The surface that the binder covered on its target, the Pvc16 N-terminal domain-containing protein, was made up of a helical face rich in charged side chains, a short stretch of strand and several loops, one of which presented a proline and a phenylalanine side by side. The binder was a nanobody of 124 residues. All structures and binding outcomes described here were computed predictions, and none was measured.

Target sequence: MKTAIRDCSGSLRALIERELQDDVDLSPYFDPFDPSPDAIGTMIVTLNNPEELAETDHEGVSLWLYLVERDAETLNQPPRRIARDRLLRRPLPLRLHYLVTPQVNHKTREQAGELEQLILGKVLQLFHDEASLSGARLVNTLSGQPLEFFVRLEPLSLEQITRVWEALDRPYQLCVSYEVSVVPIDSAAEAAMIVPVDVSMPETGVARALEDA

Starting nanobody sequence: QVQLQESGGGLVQAGGSLRLSCAASGRPVSRQNVGWFRQAPGKEREFVATVKGSDGSTVYADFVKGRFTLSRDNAKNMVYLQMNSLKPEDTAVYYCGAGSPYYDDFEPAYINYWGQGTQVTVSS

Here is the predicted structure of the unmutated complex.
Amino acid sequence: MKTAIRDCSGSLRALIERELQDDVDLSPYFDPFDPSPDAIGTMIVTLNNPEELAETDHEGVSLWLYLVERDAETLNQPPRRIARDRLLRRPLPLRLHYLVTPQVNHKTREQAGELEQLILGKVLQLFHDEASLSGARLVNTLSGQPLEFFVRLEPLSLEQITRVWEALDRPYQLCVSYEVSVVPIDSAAEAAMIVPVDVSMPETGVARALEDA
Amino acid sequence: QVQLQESGGGLVQAGGSLRLSCAASGRPVSRQNVGWFRQAPGKEREFVATVKGSDGSTVYADFVKGRFTLSRDNAKNMVYLQMNSLKPEDTAVYYCGAGSPYYDDFEPAYINYWGQGTQVTVSS
Repeated sequence: MKTAIRDCSGSLRALIERELQDDVDLSPYFDPFDPSPDAIGTMIVTLNNPEELAETDHEGVSLWLYLVERDAETLNQPPRRIARDRLLRRPLPLRLHYLVTPQVNHKTREQAGELEQLILGKVLQLFHDEASLSGARLVNTLSGQPLEFFVRLEPLSLEQITRVWEALDRPYQLCVSYEVSVVPIDSAAEAAMIVPVDVSMPETGVARALEDA
Repeated sequence: QVQLQESGGGLVQAGGSLRLSCAASGRPVSRQNVGWFRQAPGKEREFVATVKGSDGSTVYADFVKGRFTLSRDNAKNMVYLQMNSLKPEDTAVYYCGAGSPYYDDFEPAYINYWGQGTQVTVSS
């Protein structure tokens, strides 16, 4: 599906928002419907990058898709038979890289840095406790699909993260990077002939090549 | 905690008009983004129009500009969608949706609460 990237991002955004809204310590900041007398719930979770969020008067979390790459691990897997008559409709397997950046106004809030650390800690806790995106966590065109994406915290070096922040033209801020894999982009092409494979068949056999015209 | 109930759907001839109503409970419509979305069979739910809780402004999708008018009655806690010059391609289930007033994105993933939907069918 050409929508898979957009809706993976939307699924992550909605999940992070819900978890921050439901957290007892953070709901006064993220849930506009929190009943607490002092709760205002003005913080958002946005797909805008940290610079775009900073240009608004809003606070919260930037969930920025900053890199898309092909998943090299699936390139070495043997051909798979799809339930269709054709094998040439393999999806493009992607790894998506998201920069998660809390952003709290340091001029107007006491302990803004502590709040940023608490927000980030909750995001880390969320994906430590449940490292996948599937089922009810999927939105839009991904909803109801038998898909599961794995969410992994990436060990980016200071040099790597500095280069990401150079692209933003902003001073470095406390952030983490998550990889989401494997996000498939399906072919729009009509089903084509199955690629012939001449294989030796050991006793318990690997996939046999299908001959086409 | 927020409950939304749509009404006013039905069958109408092309070129006709309908007025959809959304009754909200639990929270004032003036403190939320409350708007209308639609979903045709086999298609994604798509944004139609919203009134923003942050500044009271209205936003319309391009495909309905000039044909639909959104209004809000704070005393009755109601949001209305006046649909004029209806076309067969407007046939869909119409949903009322409410979300945080602090977002400028109105895609369905930003909506926290949905109504049950009301069917609008426009015959040619």

Residues were numbered sequentially along each chain, not by an antibody scheme. In the starting model, the nanobody's V2, R27, Q32 and Y113 gathered around target F33. Its third complementarity-determining region (CDR3) reached from target P32 across to R13 and E17 on the helix, while framework residue E44 formed a salt bridge with target R6. Each variant was made from the best design so far, called the reference, and compared with it. The starting nanobody was the first reference.

## Variant 1: Y102R

The takeaway for Y102R was that predicted binding deteriorated sharply. In the reference, this CDR3 tyrosine lay against target P32, G41 and T42, and its backbone formed a hydrogen bond with target H58. With arginine, the nanobody could not be placed on the target with confidence. A flat aromatic ring suits a surface of proline and exposed backbone, and a flexible, charged chain was probably a poor substitute. The mutation was dropped.

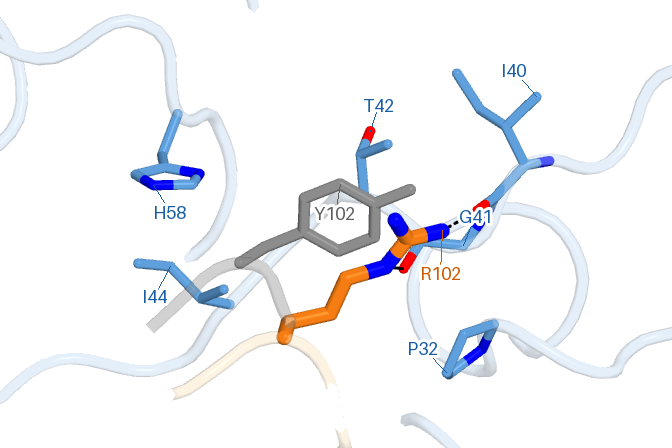
The Y102R site beside target P32, G41, T42 and H58, with the old side chain in gray, the new one in orange and target residues in blue. Only one of the repeated predictions is pictured each time, with dashes for its possible hydrogen bonds; the discussion ignores those that don't recur across predictions.

## Variant 2: G99L

The G99L variant's predicted affinity was far lower than that of the reference. G99, in CDR3, had only grazed target F33, and the leucine variant had no reliable binding mode. So faint a contact did not explain the loss, which may have arisen from the way leucine fitted within this version of the loop. Glycine stayed.

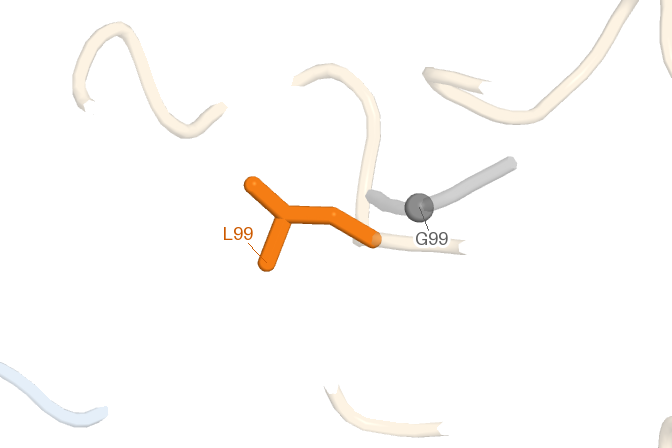
The G99L site, with no target residue near enough to be drawn.

## Variant 3: Y103D

With Y103D, the nanobody was expected to associate with the target far less readily than the reference did. This CDR3 tyrosine had hydrogen bonded to target R13, E17 and the backbone of V45, while resting against E17 and I44. It thus linked the helix to the strand. Aspartate, which gave no dependable complex, might in principle pair with the arginine, but it was probably too short to span the site and risked repulsion from the glutamate. The reference was unchanged.

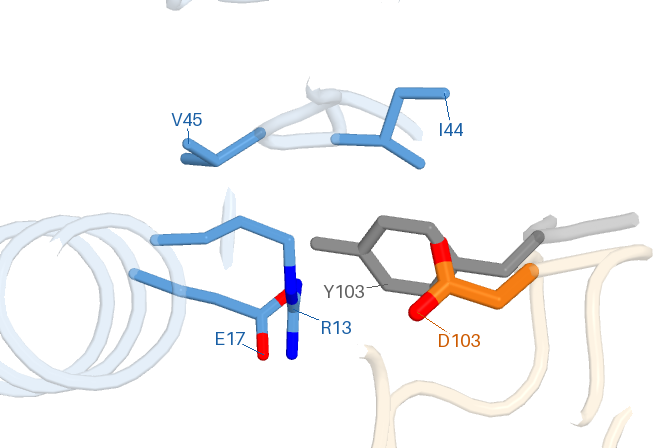
The Y103D site with target R13, E17, I44 and V45.

## Variant 4: Y110D

For Y110D, the computed result was a steep decline in binding. Y110 in CDR3 had rested on target R13, a common partnership between an aromatic ring and an arginine. Although aspartate offered a complementary charge, no trustworthy arrangement of the complex emerged. Charge alone apparently could not replace the fit of the tyrosine, and the variant was set aside.

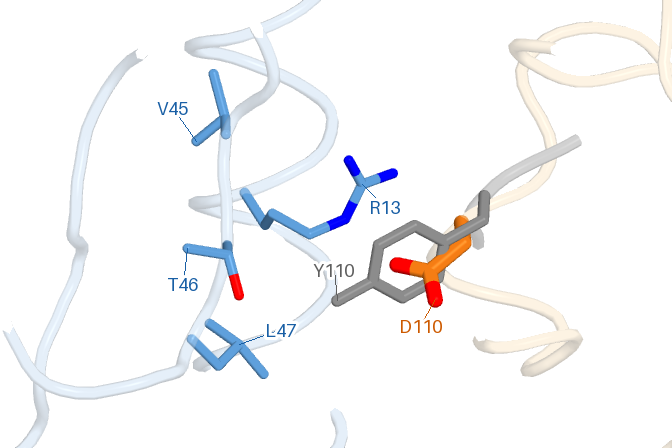
The Y110D site with target R13, V45, T46 and L47.

## Variant 5: V29I and Q32L

The variant carrying V29I and Q32L appeared, in the prediction, to have lower affinity than the reference. Both positions lay in CDR1, where V29 had made no consistent contact with the target and Q32 had leaned on target F33. The variant's position on the target was uncertain. Leucine might seem a natural neighbor for phenylalanine, but its effect could not be separated from that of the isoleucine. Neither mutation was kept.

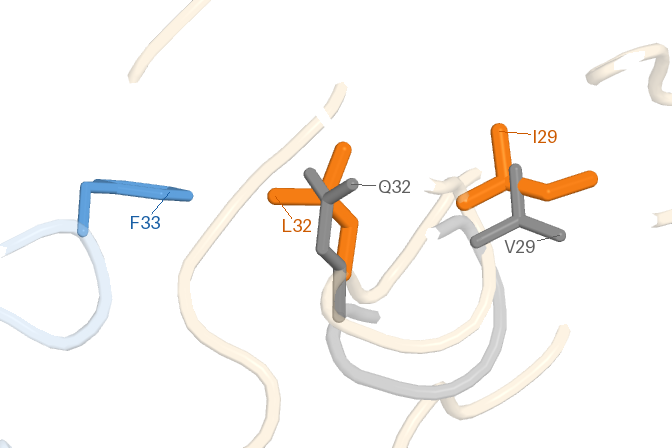
The Q32L and V29I sites with target F33.

## Variant 6: Y110Q

The Y110Q variant was modelled as associating much less readily than the reference. The tyrosine's packing against target R13 gave way to a complex too uncertain to interpret. Glutamine is neutral and can form hydrogen bonds, so the earlier loss with aspartate was unlikely to have come from negative charge alone. Both replacements lacked the broad face and reach of tyrosine, which was retained.

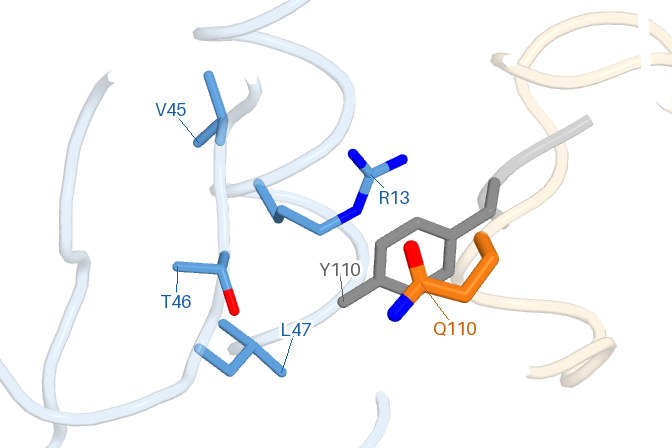
The Y110Q site with target R13, V45, T46 and L47.

## Variant 7: P101D

The upshot of P101D was a large loss of predicted binding. In the reference, P101 of CDR3 sat against target P32, whereas the aspartate variant found no well-defined place on the target. Proline supplies a compact nonpolar surface and also restricts the backbone, and losing either property could have mattered. The mutation was not carried forward.

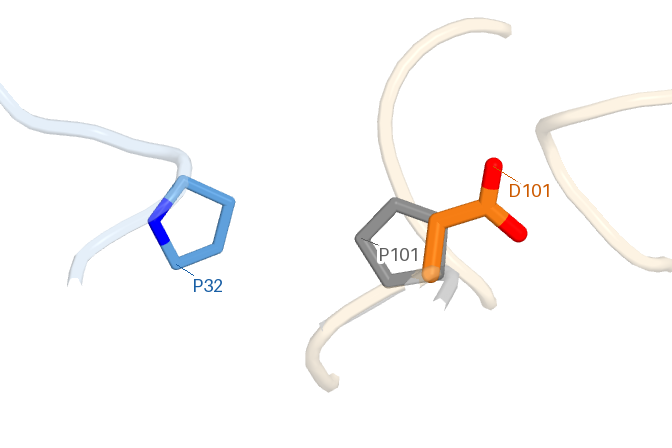
The P101D site with target P32, the variant being superimposed on the reference pose.

## Variant 8: Y110F

Compared with the reference, the Y110F variant had far lower computed affinity. Phenylalanine preserved the ring that had lain on target R13 and removed only the hydroxyl, yet the complex could no longer be modelled reliably. This suggested a role for the hydroxyl, although the contacts showed no hydrogen bond from it to the target and left the reason open. Tyrosine stayed at this CDR3 position.

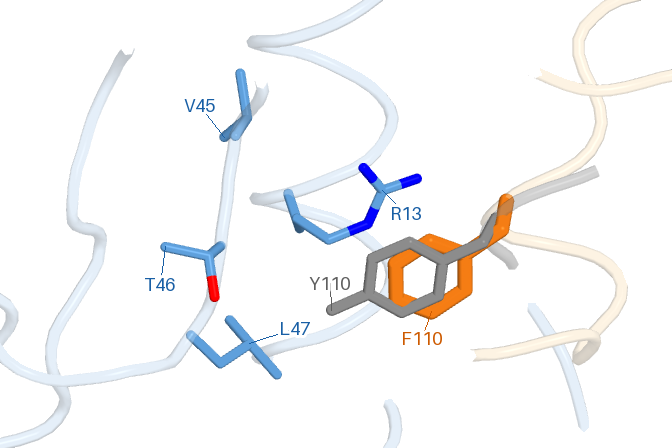
The Y110F site with target R13, V45, T46 and L47.

## Variant 9: P101Y

The nanobody bearing P101Y was predicted to engage the target far less readily than the reference. Tyrosine can stack on proline, but no convincing arrangement replaced the original contact with target P32. Since a small charged residue and a large aromatic one had both fared badly here, the shape or backbone restraint of proline was probably what CDR3 depended on. The reference stood.

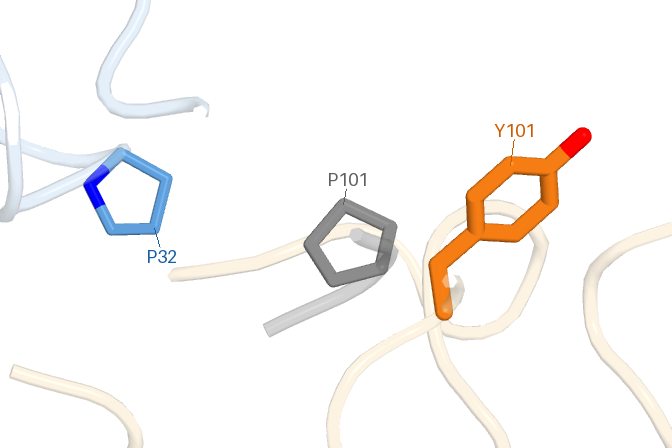
The P101Y site with target P32.

## Variant 10: R27Y and P108A

The takeaway for R27Y with P108A was that predicted binding improved greatly. In CDR1, R27 had packed against target F33 and hydrogen bonded to its backbone. Y27 kept the packing and bonded instead to the backbone of target P32. In CDR3, position 108 only brushed target N140, whether as proline or alanine. Elsewhere, the nanobody's N112 gained a contact with target F33.

An aromatic partner may have suited that phenylalanine better, or removing a proline may have let CDR3 settle differently. Neither mutation was tested alone, so the credit belonged to the pair. This variant became the reference.

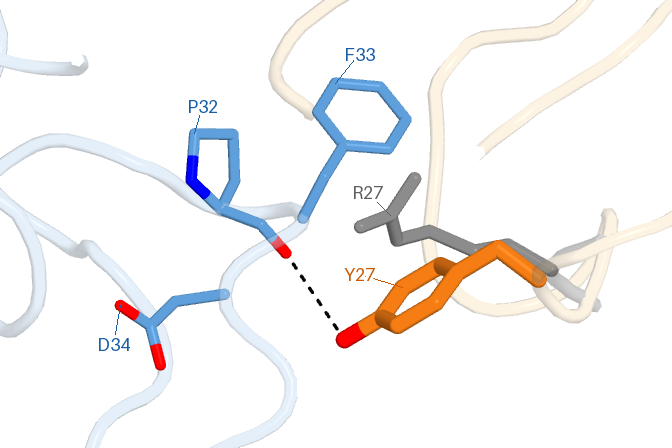
The R27Y site with target P32, F33 and D34.

## Variant 11: Y103F

The Y103F variant's modelled affinity fell far below that of the new reference. Phenylalanine retained the ring that had lain against target E17 and I44, but lacked the hydroxyl with which tyrosine could bond to the polar site formed by target R13, E17 and the V45 backbone. No secure binding mode was found. Together with the aspartate result, this implied that the site favored a hydrogen-bonding group held at the end of a long, rigid side chain. The mutation was discarded.

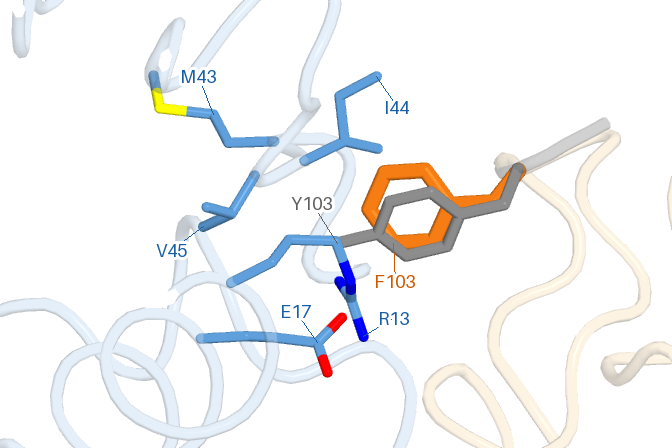
The Y103F site with target R13, E17, I44 and V45, the variant being superimposed on the reference pose.

## Variant 12: A98G and Y103F

With A98G and Y103F together, the nanobody was expected to associate much less readily than the reference. A98 in CDR3 had been in contact with target F33, so this variant gave up a methyl group there as well as the tyrosine hydroxyl near target R13 and E17. Its placement was unreliable. Y103F alone had been enough for a large loss, and A98G did not rescue it, though the glycine's own effect remained unknown. Neither was kept.

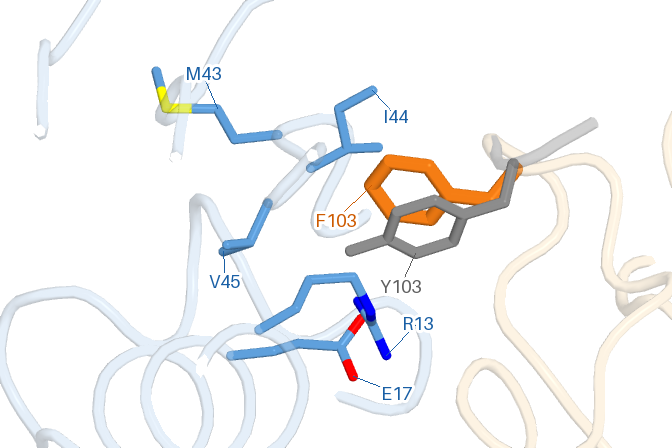
The Y103F site of the double variant, superimposed on the reference pose, with target R13, E17, I44 and V45.

## Variant 13: A109S

For A109S, the result was an improvement in predicted binding. The backbone of this CDR3 residue hydrogen bonded to target R13 both before and after the mutation, and serine added a contact with target V139. Its slightly larger side chain seemed to reach the neighboring target loop without disturbing the backbone bond. A109S joined R27Y and P108A in the reference.

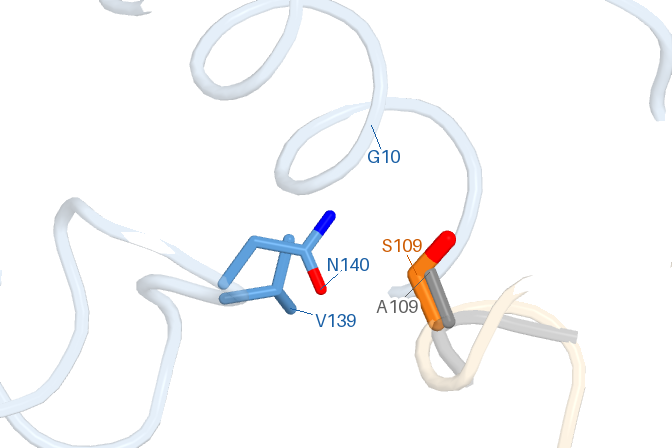
The A109S site with target G10, V139 and N140.

## Variant 14: R31N

Judging by the prediction, the R31N variant had far lower affinity than the reference. R31 in CDR1 had made only glancing contact with target D34, S36 and A39, and the asparagine variant could not be positioned with any certainty. A lost attraction to the target aspartate may have contributed, but such light contacts did not account for the size of the effect. Arginine was retained.

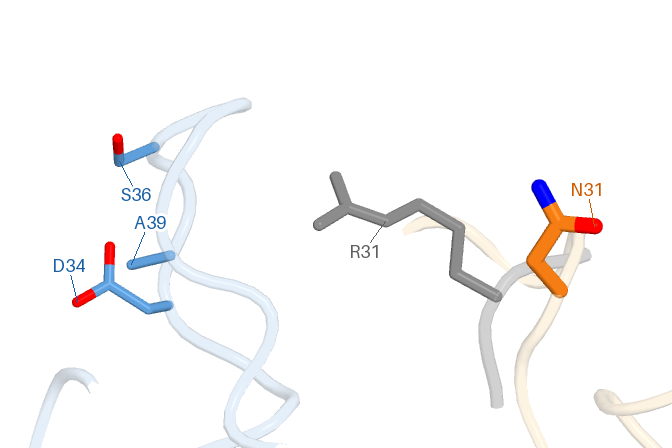
The R31N site with target D34, S36 and A39, the variant being superimposed on the reference pose.

## Variant 15: G99M

The G99M variant was computed to associate more readily than the reference. Methionine, like the glycine before it, only skimmed target F33, so direct contacts offered no explanation. Leucine had done badly at this CDR3 position, and the unbranched, more flexible methionine may have been easier to accommodate. However, leucine had been tried before R27Y, P108A and A109S were present, so the surroundings could also have made the difference. G99M was carried into the reference.

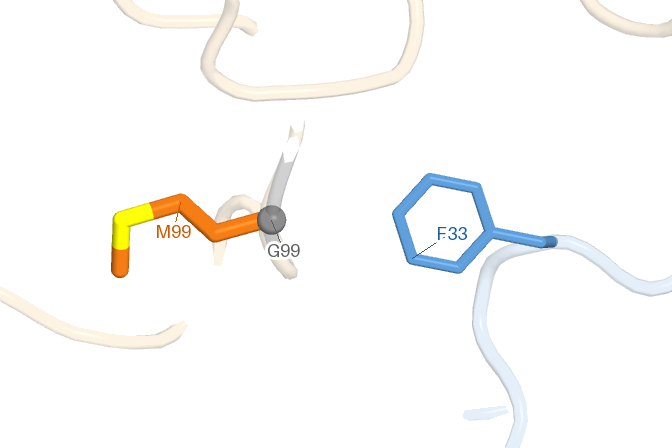
The G99M site with target F33.

## Variant 16: Y102S

The upshot of Y102S was that predicted binding deteriorated severely. In this reference, Y102 lay against target G41, T42 and H58 and kept its backbone hydrogen bond to H58. Serine could in principle make the same backbone bond, yet it yielded no credible complex. As with arginine earlier, the likely cause was the loss of the tyrosine's broad packing surface. The mutation was rejected.

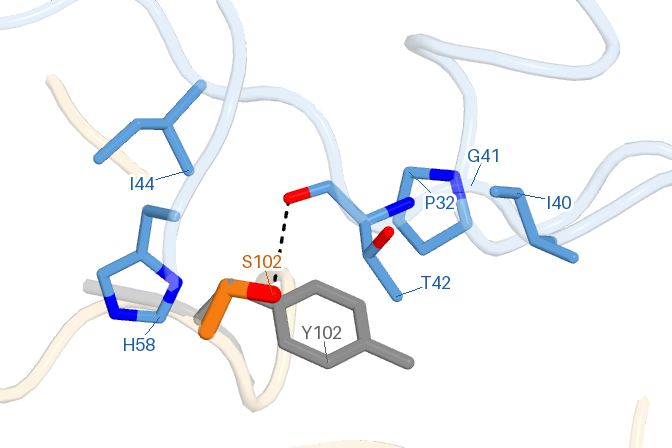
The Y102S site with target P32, G41, T42 and H58.

## The resulting design

The best design overall was variant 15, which carried R27Y, G99M, P108A and A109S and was predicted to bind far better than the starting nanobody.

Final nanobody sequence: QVQLQESGGGLVQAGGSLRLSCAASGYPVSRQNVGWFRQAPGKEREFVATVKGSDGSTVYADFVKGRFTLSRDNAKNMVYLQMNSLKPEDTAVYYCGAMSPYYDDFEASYINYWGQGTQVTVSS

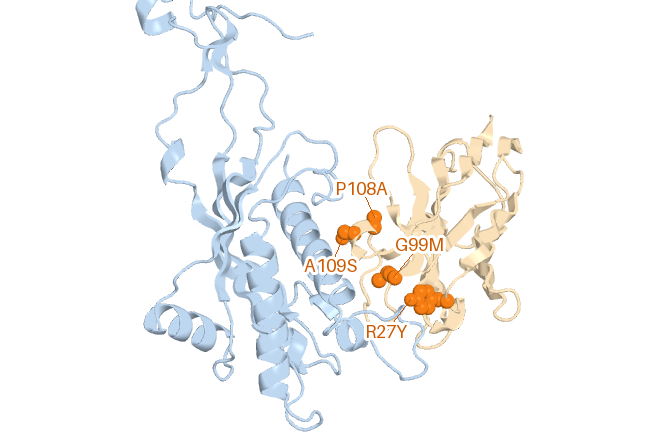
The whole final complex, with the target in pale blue, the nanobody in pale orange and the side chains that differed from the start as orange spheres.

The predictions favored a binder that enclosed target F33 while holding the helix at R13 and E17. In the final model, the nanobody's V2, Y27, Q32, A98, N112 and Y113 surrounded the phenylalanine, and its S100 and P101 covered target P32. Nanobody N112 also hydrogen bonded to target E17 and Q21. The salt bridge from nanobody E44 to target R6 persisted despite the like charge of target D7 nearby, but its importance was never tested.

Within CDR3, the predictions favored proline at 101 and tyrosine at 102, 103 and 110. Y102 supplied a broad face for the target's loops, Y103 combined packing with hydrogen bonds to helix and strand, and Y110 lay on target R13. The gains came around this core, from tyrosine at 27 paired with alanine at 108, serine at 109 and methionine at 99.

The changes to avoid, on the same computed evidence, were replacing the core tyrosines with charged or smaller polar residues, removing the hydroxyl at 103 or 110, and exchanging the proline at 101. Asparagine in place of the nanobody's R31, the V29I and Q32L pair, and leucine at 99 in the starting design were also disfavored, so a light contact with the target was no assurance that a position could be changed freely.